Interviewer: The target is bis(5'-nucleosyl)-tetraphosphatase [asymmetrical] from Endomicrobiia.

Target sequence: MLKEFSCGAVVYKVESGQPVFLLVFSKRNGNWGFPKGHIESGETEKSAAKREIFEETGISEIEFVGNFRAEDTYIISGALKETKDKPVEKHSVYFLAKALIETEKYDVNEISEVAWFNKADAKNKLSFENQKKMLELANEAIIKTEGI

Starting minibinder: MTEYEKEAQELAEEFIYAVRAGNADLAHQAGSQLLMLIAEENGVSDKEKVRLGETFKTALFSWFASQ

Modelled complex:
């Protein structure tokens, strides 16, 4: 079985006493998701997540919150030529990251490659149940940490 | 253009297989990647790629829900 490892984060800020979440649209995959990507040589999970957040969103000023570390694993079984009898196991690790400073890029366009959403809207934008579950888990952690 | 022809075929075959298997998540993954590949090949703007991806998702999952 082939294995792929990615690291990323649920990136949030608090707006009017409520969490809002940063999602990215993947022009390669055609869907909204959390910023994430493959770990590069010499990186820790957190350094990879921070690099991917910066590369995909331009946000560098973040704070990892608490000891939040959530894993998500799923298997793509052999539906096609390259994977038909060689399923791929995908592992993603998500941290929780509070955005400390935004750039104008992230304030500009609600239907662009990067946008902030309240919980309900973020849940609707996410395609997969595992992402929706991750959003709920992160929201619970944010509420506890921020006292809201 | 011809560089993408083989990848488009593989994604289309994956999409068809996923639909026949009733696998909505796999169908979404393959179908949306195919649409993005075609959009990129045809110089579709980033804004329109987002609209295309969202429209496809809505239509696809509505269809699966109606089965």
């Amino acid at each position: 079985m082939l294995k792929e490892f990615s690291c990323g984060a649920v990136v949030y800020k608090v707006e009017s006493g409520q969490p809002v979440f940063l999602l990215v649209f993947s022009k390669r995959n055609g869907n909204w998701g959390f910023p994430k990507g493959h770990i590069e040589s010499g990186e820790t999970e957190k350094s990879a997540a921070k690099r991917e957040i910066f590369e995909e969103t331009g946000i560098s000023e973040i704070e990892f919150v608490g000891n939040f570390r959530a894993e998500d694993t799923y298997i793509i079984s052999g539906a096609l030529k390259e994977t038909k009898d060689k399923p791929v196991e995908k592992h993603s690790v998500y941290f929780l990251a509070k955005a400390l400073i935004e750039t104008e890029k992230y304030d500009v366009n609600e239907i662009s490659e990067v946008a902030w959403f309240n919980k309900a809207d973020a849940k609707n934008k996410l395609s997969f149940e595992n992402q929706k579950k991750m959003l709920e888990l992160a929201n619970e952690a944010i509420i506890k940490t921020e006292g809201i | 253009m011809t560089e993408y022809e083989k990848e488009a075929q593989e994604l289309a075959e994956e999409f068809i297989y996923a639909v026949r298997a009733g696998n909505a998540d796999l169908a979404h993954q393959a179908g949306s990647q195919l649409l993005m590949l075609i959009a990129e090949e045809n110089g579709v703007s980033d804004k329109e790629k987002v609209r295309l991806g969202e429209t496809f998702k809505t239509a696809l999952f509505s269809w699966f829900a109606s089965q």

All structures and effects of sequence changes here are computed predictions, not measurements.

How does the binder with E14K and S32D compare with the starting design?

Designer: It probably performs far worse. Binder E14 originally rests against target L80, while binder S32 hydrogen-bonds to the target's N29 backbone and touches G30. The variant cannot be placed reliably, so its contacts are unknown. Aspartate may be a poor partner for that backbone, but either substitution could be responsible.

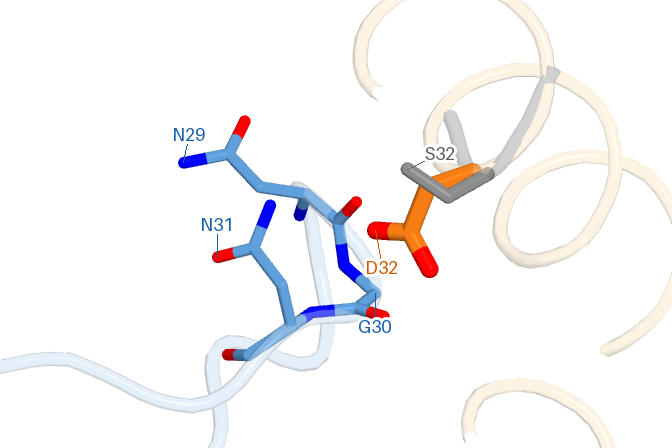
S32D near target N29, G30 and N31, overlaid on the earlier design's pose, with the old side chain gray, the new one orange and target residues blue. Each close-up shows one of several predicted models, with close polar atoms joined by dashes; the description keeps to bonds found in a majority of the models.

Interviewer: After H28F and K57R, does the binder attach better?

Designer: Yes, it is predicted to attach better, and both substitutions carry forward. In binder helix 2, phenylalanine gives up histidine's hydrogen bond to target S127 but lies against the target's N31, S127 and F128, plausibly suiting that aromatic neighbor. In helix 3, arginine keeps lysine's hydrogen bonds to the target backbone at N124, K125 and L126. This step cannot divide the credit.

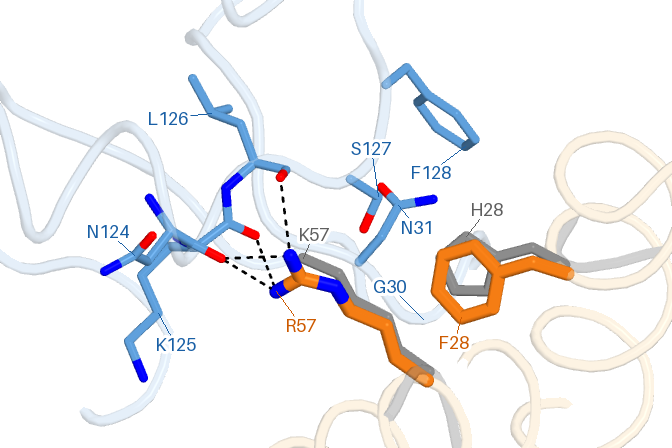
H28F and K57R beside target N31 and N124 through F128.

Interviewer: Would L26I with E54G be a step backward?

Designer: Yes, predicted binding worsens greatly. Binder I26 gains only a glancing contact with target I75 and I76. Glycine removes binder E54's hydrogen bond and packing with target W32, and its salt bridge to target K125. Those losses, and glycine's tendency to loosen helices, may explain the drop.

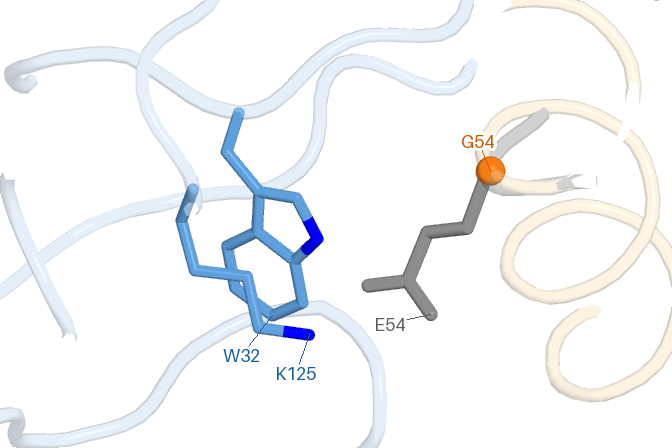
E54G beside target W32 and K125.

Interviewer: Is the variant with F28H and R57Q worth pursuing?

Designer: No, it is expected to bind worse than the best design so far. Binder H28 recovers its hydrogen bond to target S127 but lacks phenylalanine's packing. In this variant, binder Q57 touches target S127 without arginine's backbone bonds. Either loss could matter.

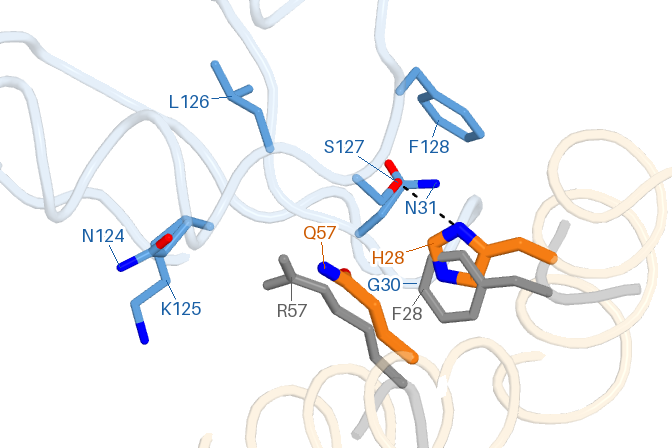
F28H and R57Q near target N31 and N124 through F128.

Interviewer: How do M36Q and V50Q affect the binder?

Designer: It probably falls far below the best design so far. Binder M36 lies across target F25, K27, R28 and G30, whereas glutamine reaches only G30. Binder Q50 keeps valine's contacts with target F25 and W32, though polar amides may suit this aromatic patch poorly. Elsewhere, binder Q33 gains a hydrogen bond to target N29, but binder K49 and R57 lose contacts.

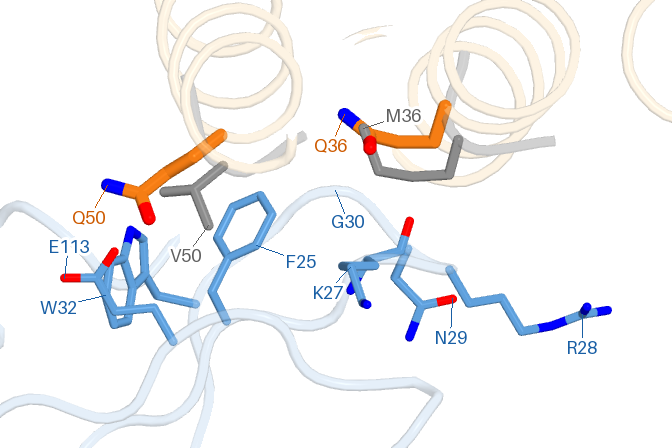
M36Q and V50Q with target F25, K27, R28, G30 and W32.

Interviewer: Do K47Q and R57T improve attachment?

Designer: No, modelled attachment is much weaker. Binder position 47 loses its contact with target S112, and binder T57 only grazes target G30 and S127. Threonine is probably too short to reach the backbone that arginine bonds to, although its effect is not isolated.

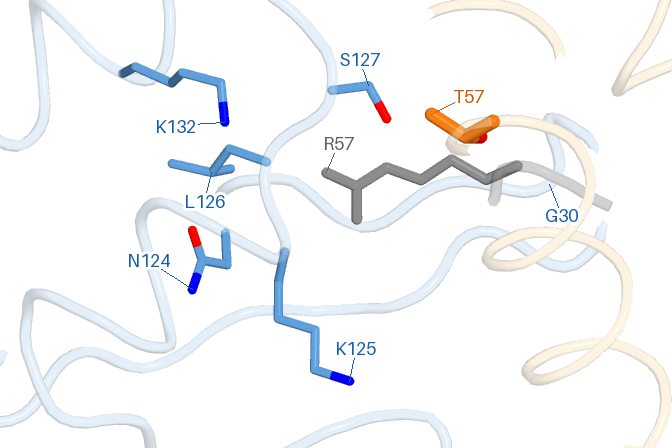
R57T near target G30 and N124 through S127.

Interviewer: Would Q9E with R57K be a setback?

Designer: No, the prediction is more like standing still, so neither is kept. Binder position 9 makes no lasting target contact either way, and lysine preserves arginine's backbone bonds. The two appear interchangeable here, which suggests H28F supplies the earlier gain, provided Q9E is neutral.

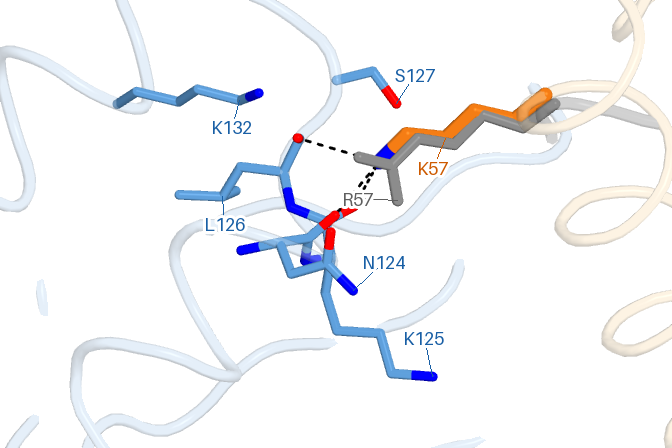
R57K alongside target N124 through S127 and K132.

Interviewer: Is E14L with R57Q worth taking further?

Designer: Yes, it is predicted to bind better and becomes the best design so far. Binder L14 brushes target A79 as well as L80. This time binder Q57 keeps the bonds to the target's N124, K125 and L126 backbone and adds one to S127. It also removes a positive charge near target K132, while binder E54 settles against target K125. Neutral hydrogen bonding may help, but glutamine's contacts evidently depend on context, and leucine may contribute.

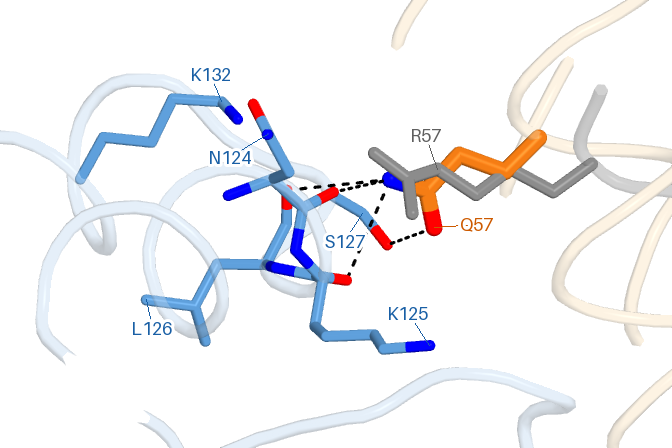
R57Q with target N124 through S127 and K132.

Interviewer: How does adding L26E and Q57R compare with that design?

Designer: It probably underperforms. Binder E26 brings a charge into slight contact with the target's nonpolar I76, where leucine has no stable contact. Binder R57 loses the hydrogen bond to target S127 and sits near positive target K132. Both changes could be unfavorable.

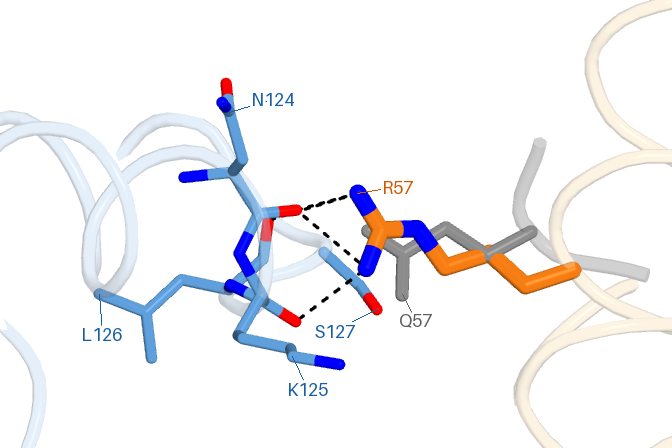
Q57R beside target N124, K125, L126 and S127.

Interviewer: With S32A and Q57R, does the binder hold on better?

Designer: No, predicted attachment is about as before, so S32 and Q57 stay. Alanine still touches target G30 but cannot make serine's bond to the target N29 backbone. Arginine bonds to the target backbone at N124 and L126, dropping the bonds to K125 and S127. These losses do not explain the level result, and they caution against blaming arginine alone for the previous step.

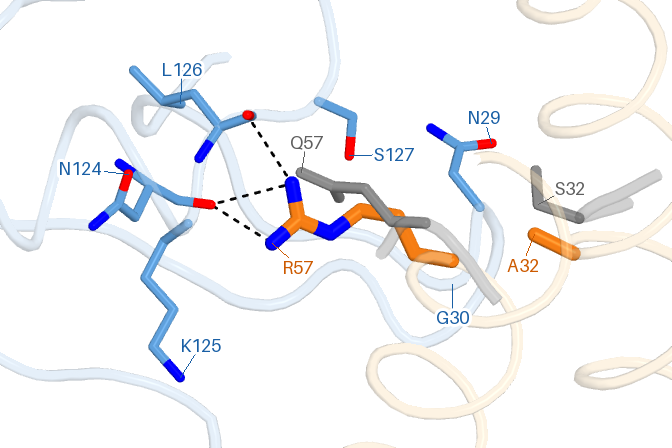
S32A and Q57R with target N29, G30 and N124 through S127.

Interviewer: Would E3D and A30L move the binder backward?

Designer: Yes, computed binding worsens. Neither binder position touches the target consistently, before or after, so the contacts offer no explanation.

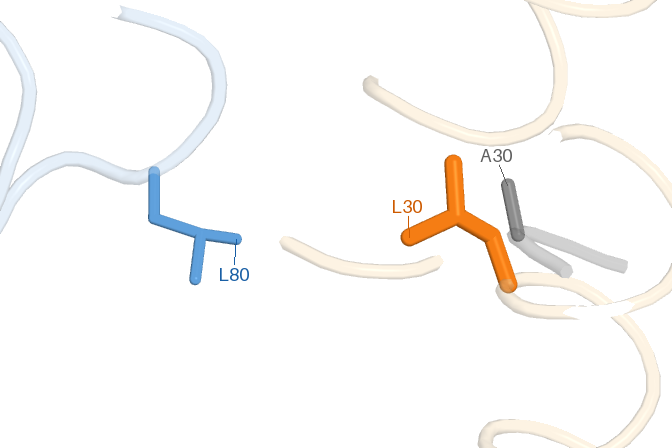
A30L shown with target L80.

Interviewer: Is Q33L with D46A worth pursuing?

Designer: No, it is expected to bind far worse. Leucine loses binder Q33's hydrogen bond to target N29 and only skims the target's R28 and N29. Alanine trades binder D46's salt bridge to target K27, and its contact with S112, for a contact with target E113. These sites may need polar partners, though the two effects cannot be separated.

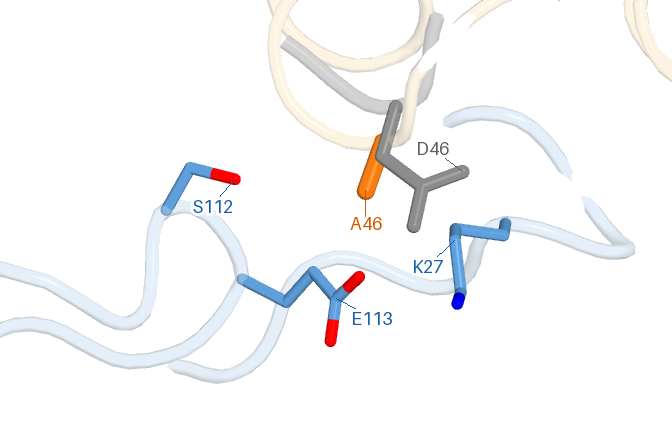
D46A near target K27, S112 and E113.

Interviewer: How do E3Q and M36N fare against the best design so far?

Designer: They probably do far worse, and no reliable bound arrangement emerges. Binder E3 has no persistent target contact, whereas binder M36 covers target F25, K27 and G30. The shorter, polar asparagine is the likelier cause, consistent with the variant containing M36Q.

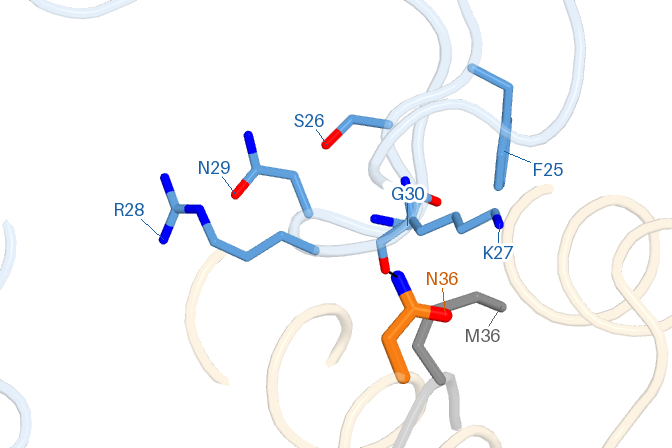
M36N beside target F25 through G30.

Interviewer: Is attachment better after K49N and G53I?

Designer: No, it is predicted to be much poorer. Asparagine loses binder K49's contact with target K27. Binder G53 lightly touches target F25 and G30, while isoleucine presses against F25. That added bulk may crowd a close approach, but the lost lysine could also account for the result.

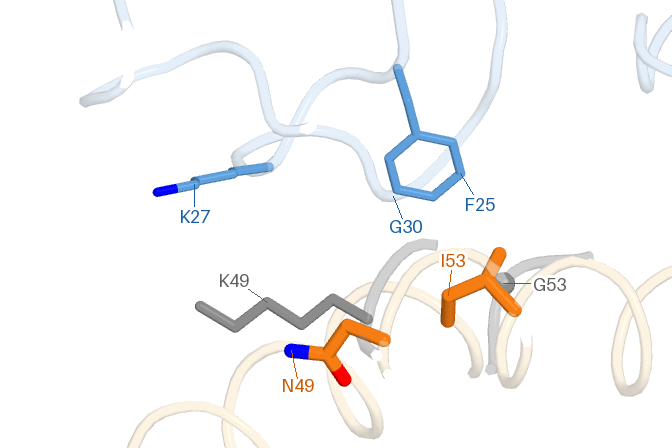
K49N and G53I with target F25, K27 and G30.

Interviewer: Would A30D with Q57E be a step backward?

Designer: Yes, modelled binding worsens sharply. Binder position 30 still has no regular target contact. Binder E57 keeps the bond to target S127 but loses the backbone bonds, plausibly because a carboxylate cannot donate hydrogen bonds to carbonyls. Binder M36 and E54 also lose packing, and a contribution from A30D remains possible.

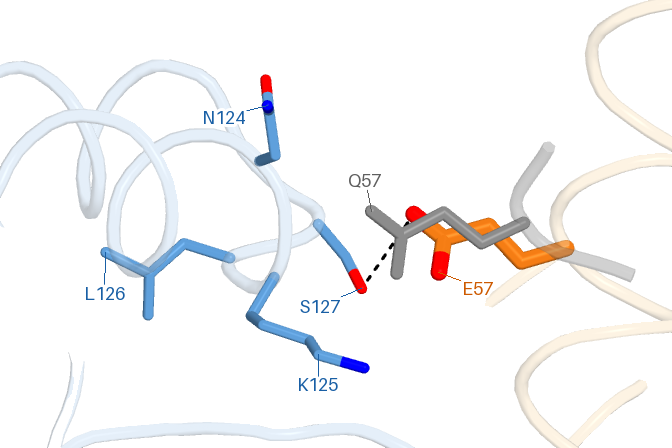
Q57E next to target N124 through S127.

Interviewer: Does Q33F with Q57L merit pursuing?

Designer: No, it is predicted to bind far worse, with no trustworthy placement on the target. Neither new side chain can form the hydrogen bonds that the glutamines make with target N29 and N124 through S127, which may be why.

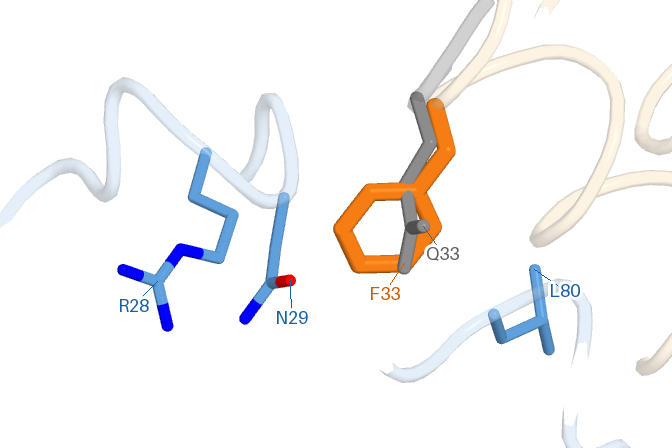
Q33F overlaid on the earlier design's pose, with target R28, N29 and L80.

Interviewer: Which design is best overall?

Designer: The one carrying E14L, H28F and K57Q. It is predicted to bind far better than the start, with a confidently modelled interface.

Final sequence: MTEYEKEAQELAELFIYAVRAGNADLAFQAGSQLLMLIAEENGVSDKEKVRLGETFQTALFSWFASQ

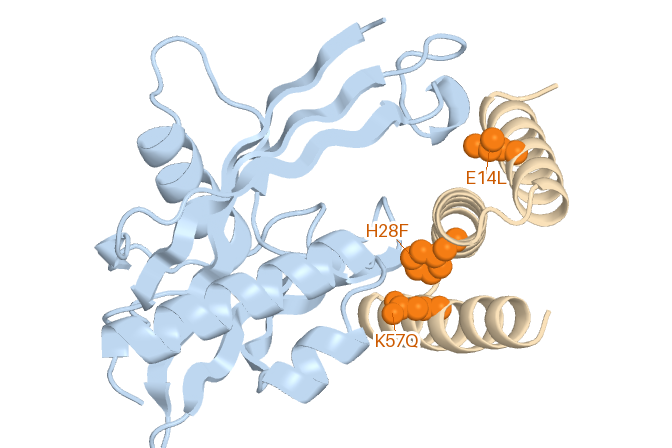
The final complex, with the target pale blue, the binder pale orange and side chains that differ from the start as orange spheres.

Interviewer: What does this target want from a binder?

Designer: The predictions favor an interface carried by binder helices 2 and 3. Nonpolar side chains suit the target's aromatic patches: binder F28 against target F128, binder M36 against target F25, and binder V50 against target F25 and W32. Binder L14 is peripheral, and its own contribution is unresolved.

They also favor matched polar partners: binder Q33 with target N29, acidic binder D46 with target K27, and acidic binder E54 with target W32 and K125. Binder position 57 appears to need a long hydrogen-bond donor for the target's N124 to L126 backbone, with glutamine in the best design and lysine or arginine workable.

Since the substitutions come in pairs, the cautions are inferences. The predictions favor keeping binder positions 32 and 53 small and retaining K49, while avoiding polar replacements at 36 and 50, loss of the acids at 46 and 54, and short, acidic or nonpolar side chains at 57.